The starting design is an antibody Fv modelled against an HTH domain-containing protein from Sphingobacteriaceae. Its light chain (VL) sits mainly on the target's helices, while its heavy chain (VH) reaches across a neighbouring strand and loop.

Target sequence: MRSKINLYESLDYLISSSSTGTRKELANKFGVSERTISRYLEMMNENGAAIRYNRLKRSFCYQKPGRFIVALEFRPSI

Starting design: VH: QVQLVQSGAEVKKPGSSVKVSCKASGYTFTDYYINWVRQAPGQGLEWMGEIDPQNGQAYYNEKFKAKATITADKSTSTAYMELSSLRSEDTAVYYCARGRSPVSTYFAYWGQGTTVTVSS VL: DIQMTQSPSSLSASVGDRVTITCRASQDIDENLNWYQQKPGKAPKLLIYYADELDSGVPSRFSGSGSGTDFTFTISSLQPEDIATYFCQQDKQRPLTFGGGTKVEIK

A model of the two together, with the target as the first chain:
């Protein structure tokens, strides 16, 4: 859970600054497979991030202004 | 309801050109690359190139760089591929294709194909 | 360019048989390997991506495995509607390249 949250936060930072590099470079940077990077990006898009790859910038980029936030919360019954 | 609908079959003489269209619907056209794939009769599939419709930048398989010109029109959500200086070996079915998501590199959506026949 | 060598080029099997198709890449492509089904006169249909993940709605009798250079596609119990040509495709790097195809028939 903690390492997954850190990866989402790191991806958000890199995507928002258009500095991710390729999927392979991200995989190498985080010590995970390209498949794992893809799963994270797909999850972010399923939650409205609107990410796509821009070959001119060599980066995944948000298509709308915004940041992706992962938060844990407890909701009491009342 | 993602659809890629291609233009109809073409019969062309050697030396002429042809422009195949691929009209997209059911999604935001500029969010996804459009890819072109050819299949000669009885043959396998060859990736020809792709275009980013957001900025109009096309990227080609070097094998087809002198043959094909890939473009897109945002206002009509339509991608195009023009083949120049047609020869008999350009006879094939030409497909457009799109990834499942904006970040996918595998083709979940395909046009129905456009048969281009080059004969004298 | 990455060459994809697919075998066999054709096969015949009975309904209910296990069918196995192989695909070999000329260099390491990790898990960046997809499988498509193509019926005559139709566009290819995606079955499997990332070597072993079934696309939505694809029957569980289809499966894939492998990583690196050697990949396998399996139909656990061949059905009449599985008559088609099957292609592997690498998406590790451009140009994207396909295997030569395997035509599957019922004998």
């Amino acid at each position: 859970m903690r390492s997954k949250i850190n990866l989402y936060e790191s991806l958000d930072y890199l995507i928002s600054s258009s500095s991710t590099g390729t999927r392979k470079e991200l995989a190498n940077k985080f010590g995970v497979s390209e498949r794992t990077i893809s799963r994270y990006l797909e999850m972010m898009n399923e939650n409205g991030a609107a990410i796509r790859y821009n070959r001119l910038k060599r980066s995944f980029c948000y298509q709308k202004p915004g940041r992706f936030i992962v938060a844990l919360e407890f909701r009491p019954s009342i | 309801q993602v659809q890629l609908v291609q233009s109809g079959a073409e019969v062309k003489k050697p030396g002429s050109s042809v422009k195949v269209s691929c009209k997209a619907s059911g999604y935001t056209f500029t969010d996804y690359y459009i890819n072109w794939v050819r299949q000669a009769p009885g043959q396998g599939l060859e990736w020809m190139g792709e275009i980013d419709p957001q900025n109009g930048q096309a990227y080609y398989n070097e094998k087809f760089k002198a043959k094909a010109t890939i473009t897109a029109d945002k206002s009509t959500s339509t991608a195009y591929m023009e083949l120049s200086s047609l020869r008999s070996e350009d006879t094939a079915v030409y497909y457009c294709a799109r990834g499942r998501s904006p970040v996918s590199t595998y083709f979940a959506y395909w046009g129905q194909g456009t048969t281009v026949t080059v004969s004298s | 360019d990455i060459q994809m060598t697919q075998s066999p080029s054709s096969l015949s099997a009975s309904v209910g048989d296990r069918v196995t198709i192989t695909c070999r890449a000329s260099q390491d492509i990790d898990e960046n390997l997809n499988w498509y089904q193509q019926k005559p006169g139709k566009a290819p249909k995606l079955l499997i991506y990332y070597a072993d993940e079934l696309d939505s709605g694809v029957p569980s009798r289809f499966s894939g495995s492998g990583s690196g250079t050697d990949f396998t596609f399996t139909i656990s119990s061949l059905q009449p509607e599985d008559i088609a040509t099957y292609f592997c495709q690498q998406d590790k790097q451009r140009p994207l390249t396909f295997g030569g195809g395997t035509k599957v028939e019922i004998k």

Numbering runs sequentially along each chain. Binder residues are marked VH or VL, and all others belong to the target. Every structure and outcome here is a computed prediction, with nothing measured in a lab.

The site is rich in arginine. VH Glu50 forms a salt bridge with the target's Arg55, which also rests against VH Tyr33 and VH Tyr59, and VH Asp52 pairs with Arg52. VH Val103 nestles against Glu42, Ile51 and Phe60. On the helices, VL Tyr50, VL Asp52 and VL Glu53 gather around Arg35.

True or false: a candidate changing VH aspartate 31 to serine, VH glutamine 54 to glutamate, VL arginine 94 to serine and VL leucine 96 to lysine binds about as well as the starting design?

Prediction: False; it is expected to bind better, and becomes the current lead. VH Ser31 gains a hydrogen bond to Gln63, and VL Ser94 removes a positive charge from beside Arg55. These changes may outweigh the hydrogen bonds to Arg52 and Gln63 lost with VH Gln54, though no substitution can be credited alone. VL Lys96 makes no lasting contact.

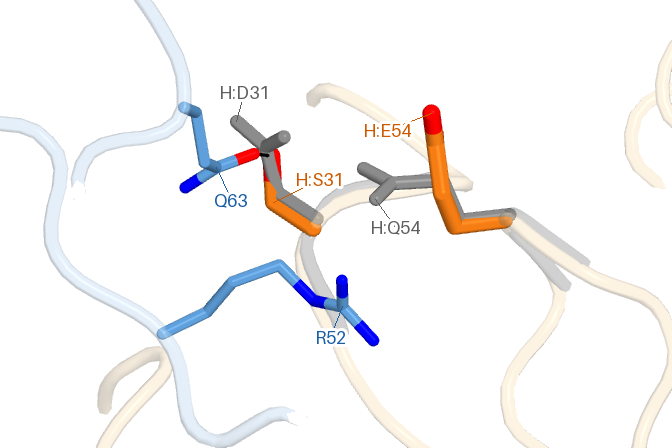
VH glutamine 54 to glutamate and VH aspartate 31 to serine near Arg52 and Gln63, with old side chains gray, new ones orange and target residues blue. Each close-up shows one of several predicted models, with close polar atoms joined by dashes; only those that persist from model to model count as bonds in the text.

Does changing VH threonine 30 to aspartate, VH asparagine 55 to serine and VL asparagine 32 to glutamate make the lead bind more tightly or more loosely?

Prediction: Far more loosely in the model, so the lead stands. VL Asn32 only grazes Glu34. Glutamate there gains a salt bridge to Arg23 and a hydrogen bond to Arg35's backbone, but brings its charge close to Glu34, a possible cost. The VH substitutions stay peripheral, although VH Gln57 loses touch with Leu56.

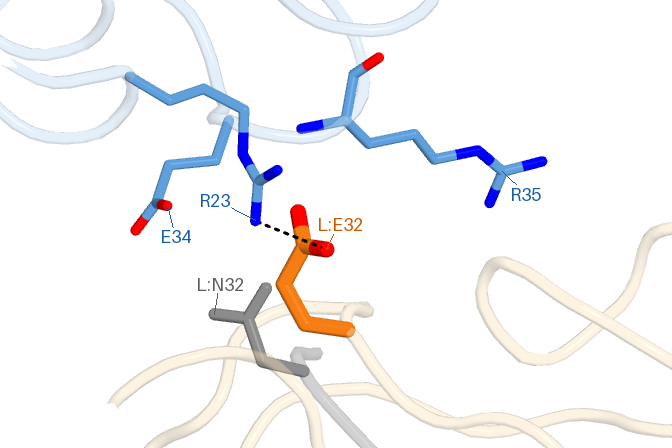
VL asparagine 32 to glutamate, with the target's Arg23, Glu34 and Arg35.

Is changing VH serine 31 to aspartate, VL lysine 92 to aspartate and VL serine 94 to arginine predicted to strengthen or weaken binding?

Prediction: To weaken it, and the candidate is dropped. VL Asp92 trades a salt bridge with Glu34 for one with Lys24. The other substitutions restore starting residues, giving up the Gln63 hydrogen bond and returning a positive charge to Arg55's side, which plausibly explains the decline.

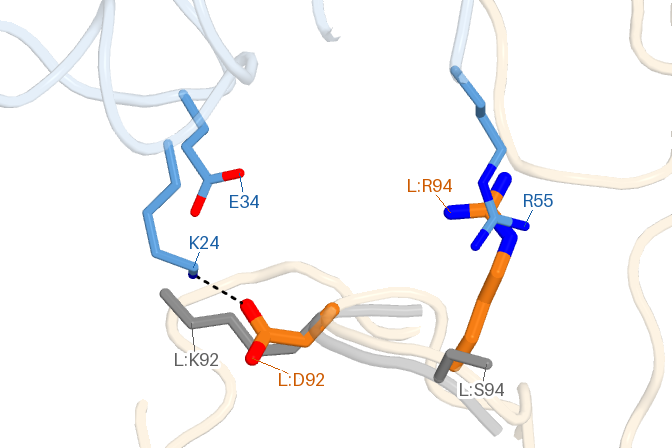
VL lysine 92 to aspartate and VL serine 94 to arginine, with the target's Lys24, Glu34 and Arg55.

In which direction does VL glutamate 53 to aspartate shift affinity?

Prediction: Neither; computed affinity is about unchanged, and the lead keeps glutamate. The shorter side chain holds the salt bridge to Arg35, but no longer lies along that residue or reaches Arg39. Those extra contacts appear to matter little.

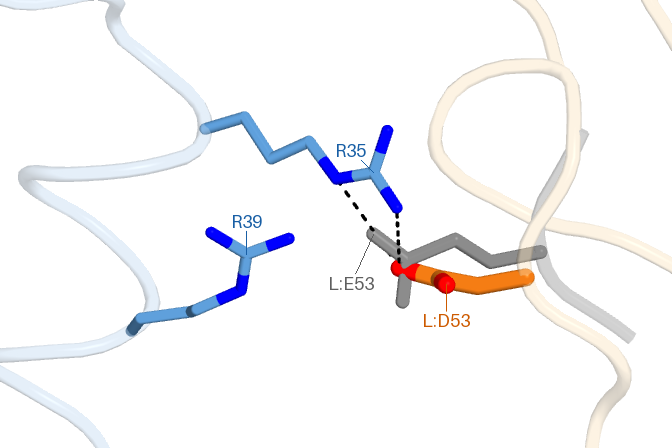
VL glutamate 53 to aspartate, with the target's Arg35 and Arg39.

Up, down or flat: how does binding respond to VH serine 31 to threonine, VH valine 103 to alanine, VH serine 104 to arginine and VL lysine 92 to glutamate?

Prediction: Sharply down, by computation, and nothing is kept. The candidate cannot be placed reliably on the target, so its contacts offer no explanation. In the lead, VH Val103 fits against Leu41, Ile51 and Phe60, and VH Ser104 hydrogen bonds to Glu42. Shrinking one while enlarging its neighbour could spoil that fit.

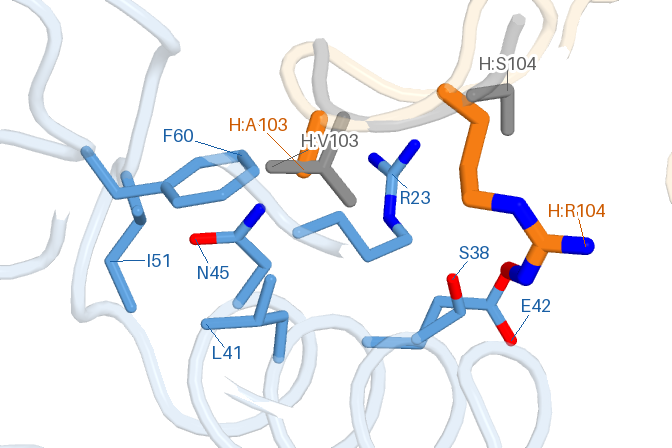
VH valine 103 to alanine and VH serine 104 to arginine, with target residues including Leu41, Glu42, Ile51 and Phe60.

True or false: changing VH serine 31 to asparagine, VH tyrosine 59 to tryptophan, VL asparagine 32 to serine and VL tyrosine 50 to arginine leaves binding about level with the lead?

Prediction: False; modelled binding is much worse, and the lead stays. Again, no trustworthy arrangement emerges. One suspect is the loss of VL Tyr50, which lies against Arg35 and Ser38 and hydrogen bonds with both. Arginine would replace its ring with a positive charge beside an already positive helix.

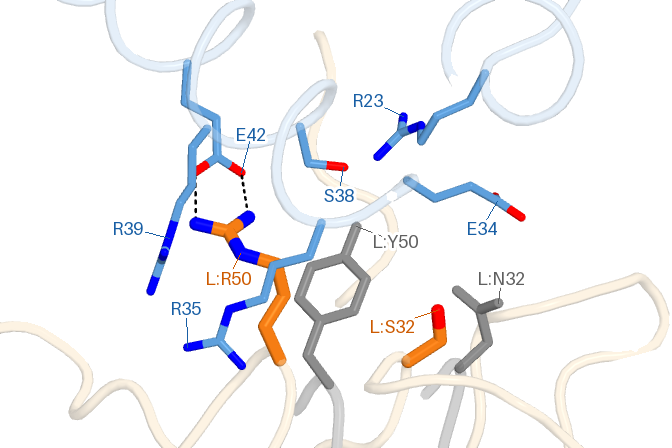
VL tyrosine 50 to arginine and VL asparagine 32 to serine, with target residues including Glu34, Arg35, Ser38 and Arg39.

Would a candidate with VH phenylalanine 107 to leucine, VL aspartate 55 to glutamine and VL lysine 92 to glutamate hold the target more tightly or more loosely?

Prediction: More tightly, as modelled, making it the current lead. VL Lys92 pairs with Glu34 but sits against the like-charged Lys24. Glutamate reverses this, pairing with Lys24 while lying near Glu34, and elsewhere VH Ser104 loses its hydrogen bond to Glu42. An acid may suit this largely positive surface better, but the other substitutions, though lacking stable target contacts, could contribute indirectly.

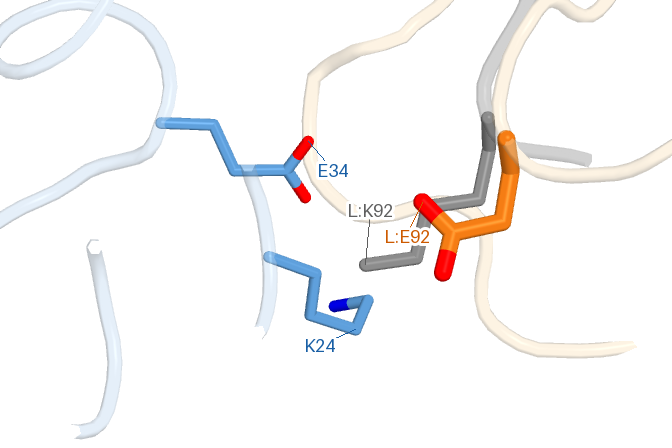
VL lysine 92 to glutamate, with the target's Lys24 and Glu34.

Should we expect VH tyrosine 33 to glutamate, VH serine 101 to histidine and VL glutamate 92 to aspartate to strengthen or weaken binding?

Prediction: Expect it to weaken greatly, so the lead is unchanged. VH Glu33 gains a salt bridge with Arg55 but forfeits tyrosine's hydrogen bonds to the backbone of Tyr53 and Arg55. VH His101 touches Glu42 without serine's hydrogen bond, and VH Pro102 comes away from Arg52. VL Asp92 makes the same contacts as glutamate, so suspicion falls on the VH changes.

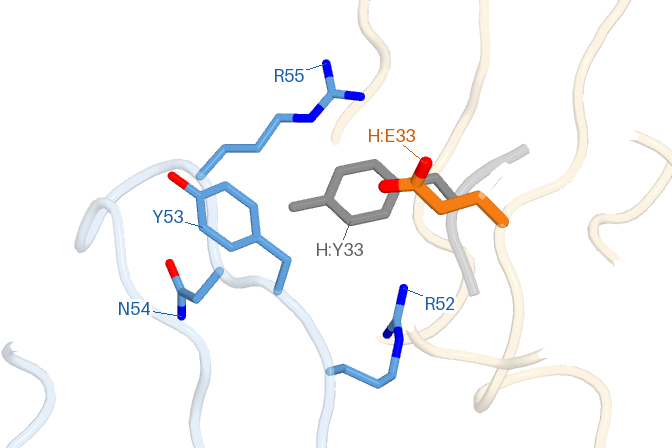
VH tyrosine 33 to glutamate, with the target's Arg52, Tyr53, Asn54 and Arg55.

Which way does affinity move with VH threonine 30 to serine, VH serine 31 to glycine, VL aspartate 30 to methionine and VL glutamate 53 to aspartate?

Prediction: Downward; computed affinity drops, and the candidate is set aside. VH Gly31 loses the hydrogen bond to Gln63, VL Met30 leans on Lys24 where aspartate forms a salt bridge, and VL Glu31 lets go of Arg35. These lost polar contacts are the likelier cost, since VL Asp53 here reaches both Arg35 and Arg39, and VH Ser30 remains marginal.

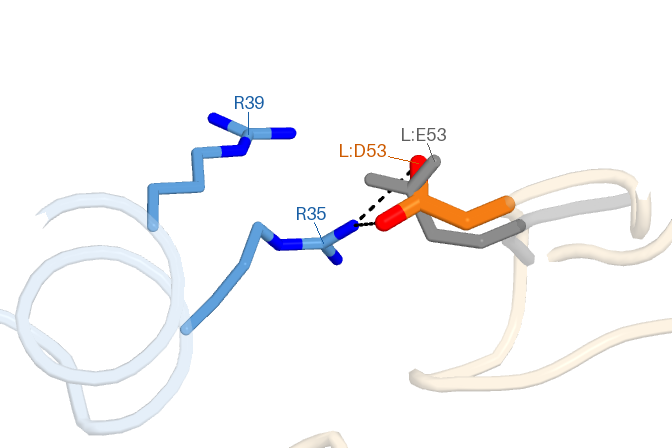
VL glutamate 53 to aspartate in this candidate, with the target's Arg35 and Arg39.

Up, down or flat: what does VL serine 94 to glutamate do to binding?

Prediction: Up; modelled binding improves, and this becomes the current lead. Serine only brushes Arg55, whereas the longer, negatively charged glutamate forms a salt bridge with it. With nothing else changed, the gain belongs to this substitution, most likely through that charge pairing.

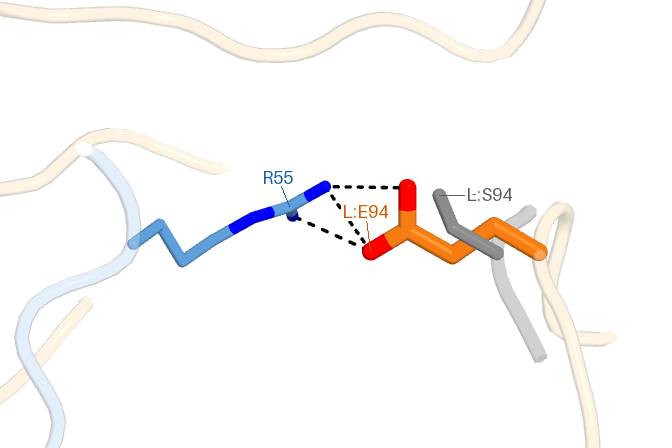
VL serine 94 to glutamate, with the target's Arg55.

Is binding tighter or looser after VH serine 31 to lysine, VH asparagine 55 to aspartate, VH valine 103 to threonine and VL glutamate 53 to aspartate?

Prediction: Much looser in the model, so the lead holds. VH Thr103 keeps most of valine's contacts but brings a hydroxyl to the oily patch of Leu41, Ile51 and Phe60. VH Lys31 swaps the Gln63 hydrogen bond for one from its backbone to Arg52, adding positive charge near that arginine. Either could be costly. VH Asp55 stays peripheral, and VL Asp53 keeps Arg35 but loses Arg39.

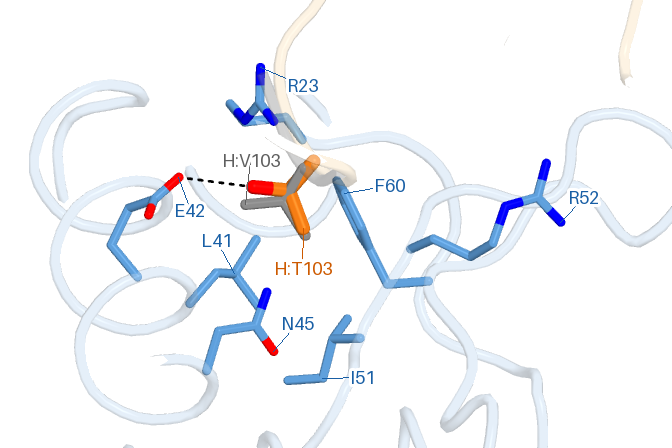
VH valine 103 to threonine, with target residues including Leu41, Glu42, Ile51 and Phe60.

True or false: a candidate with VL glutamate 94 to phenylalanine binds about as well as the lead?

Prediction: False; it is expected to bind worse, and glutamate stays. The ring rests against Arg55, but the salt bridge is gone. Aromatic rings often pair well with arginine, yet here an opposite charge seems to be worth more.

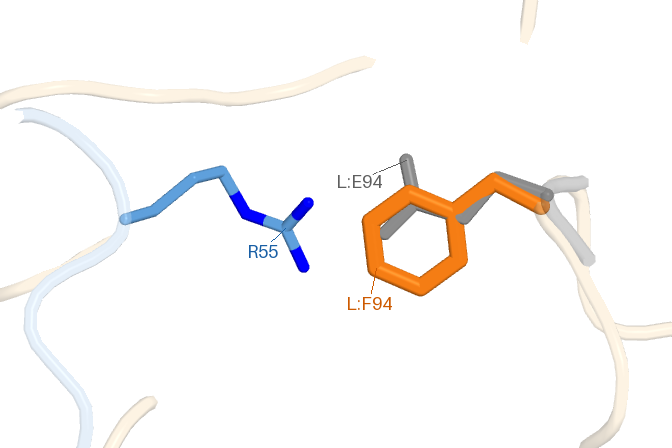
VL glutamate 94 to phenylalanine, with the target's Arg55.

Does VH asparagine 55 to aspartate strengthen or weaken binding?

Prediction: Neither; predicted binding stays about the same, and the lead is retained. Asparagine skims Asn54 and Leu56, while aspartate skims only Leu56 and finds no charged partner. This suggests the substitution was not the main trouble when it accompanied VH Thr103.

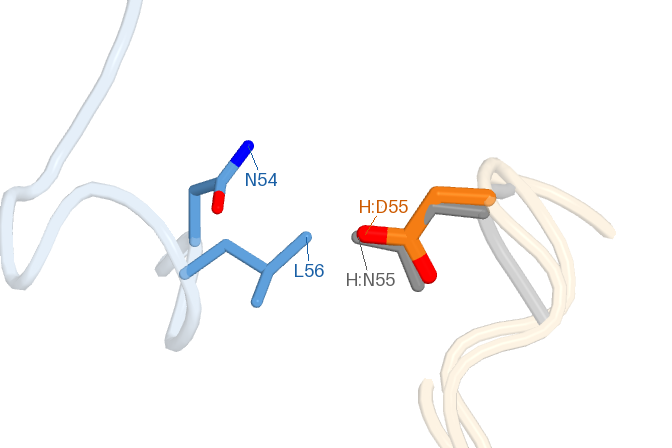
VH asparagine 55 to aspartate, with the target's Asn54 and Leu56.

In which direction do VH serine 31 to glycine, VH tyrosine 33 to phenylalanine and VL glutamate 31 to threonine push affinity?

Prediction: Downward; expected affinity falls, and none is adopted. VH Phe33 still lies against Arg55 but lacks the hydroxyl that bonds to the target's backbone. VL Thr31 gives up a salt bridge with Arg35, and VH Gly31 trades the Gln63 hydrogen bond for one from its backbone to Arg52. Any of these losses could contribute.

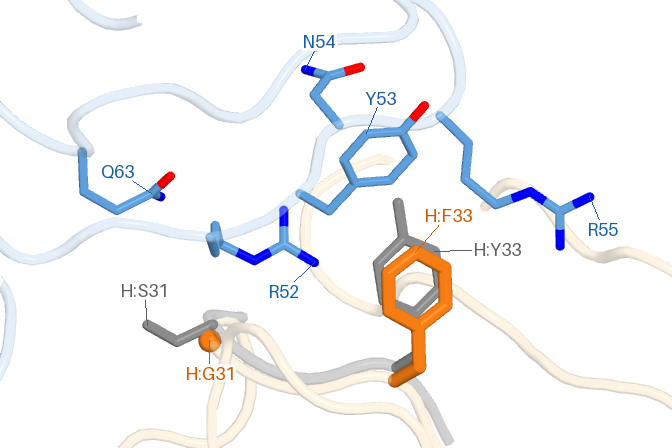
VH tyrosine 33 to phenylalanine and VH serine 31 to glycine, with target residues including Arg52, Tyr53, Arg55 and Gln63.

Up, down or flat: where does binding go with VH tyrosine 33 to glutamate, VH proline 102 to glutamine, VL glutamate 53 to aspartate and VL glutamate 92 to serine?

Prediction: Far down, as computed, leaving the lead in place. VH Glu33 pairs with Arg52 this time, again sacrificing tyrosine's bonds to the target's backbone. VL Ser92 loses the Lys24 salt bridge, and VH Ser31 its bond to Gln63, while VH Gln102 and VL Asp53 keep their partners. New charge pairs, including VH Arg100 with Glu42, apparently cannot compensate.

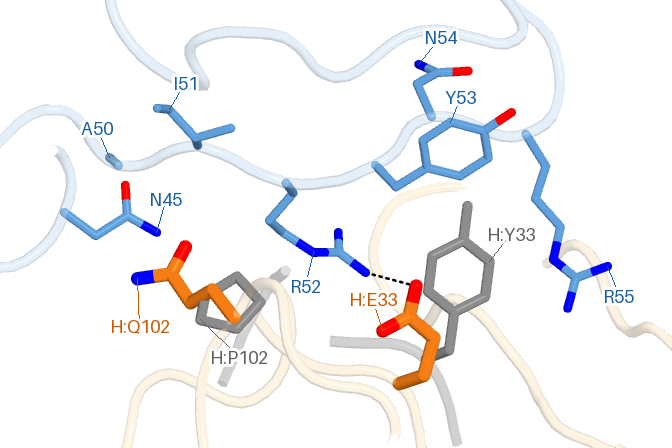
VH tyrosine 33 to glutamate and VH proline 102 to glutamine, with target residues including Arg52, Tyr53 and Arg55.

The best design overall is the lead that gains VL Glu94. It has a confidently modelled interface and is predicted to bind far better than the start. It carries forward VH Ser31, VH Glu54 and VH Leu107, along with VL Gln55, VL Glu92, VL Glu94 and VL Lys96.

Final design: VH: QVQLVQSGAEVKKPGSSVKVSCKASGYTFTSYYINWVRQAPGQGLEWMGEIDPENGQAYYNEKFKAKATITADKSTSTAYMELSSLRSEDTAVYYCARGRSPVSTYLAYWGQGTTVTVSS VL: DIQMTQSPSSLSASVGDRVTITCRASQDIDENLNWYQQKPGKAPKLLIYYADELQSGVPSRFSGSGSGTDFTFTISSLQPEDIATYFCQQDEQEPKTFGGGTKVEIK

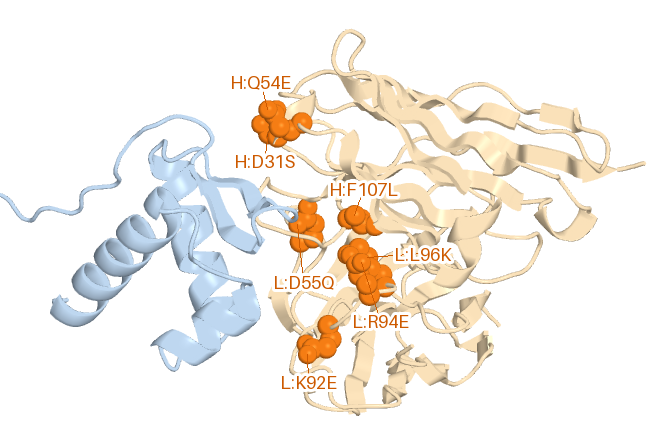
The final complex, with the target pale blue, the binder pale orange and side chains that differ from the start as orange spheres.

For this target, the predictions favor acids placed where they can reach its positive residues. The clearest case is VL Glu94 facing Arg55, which beats both serine and phenylalanine. VL Glu92 meets Lys24, VH Glu50 and VH Asp52 hold Arg55 and Arg52, and acids at VL positions 31, 52 and 53 surround Arg35. Either acid serves at VL position 53, while adding one at the peripheral VH position 55 brings no clear gain.

The predictions also favor keeping the uncharged contacts, though this evidence comes from combined substitutions. That means tyrosine at VH position 33 to bond with the target's backbone, serines at VH positions 31 and 101 for Gln63 and Glu42, valine at VH position 103 for the hydrophobic patch, and tyrosine at VL position 50 against the helix. They argue against putting positive charge beside the target's arginines, making VH Val103 smaller or more polar, and giving up the hydrogen bonds of VH Tyr33 for another salt bridge.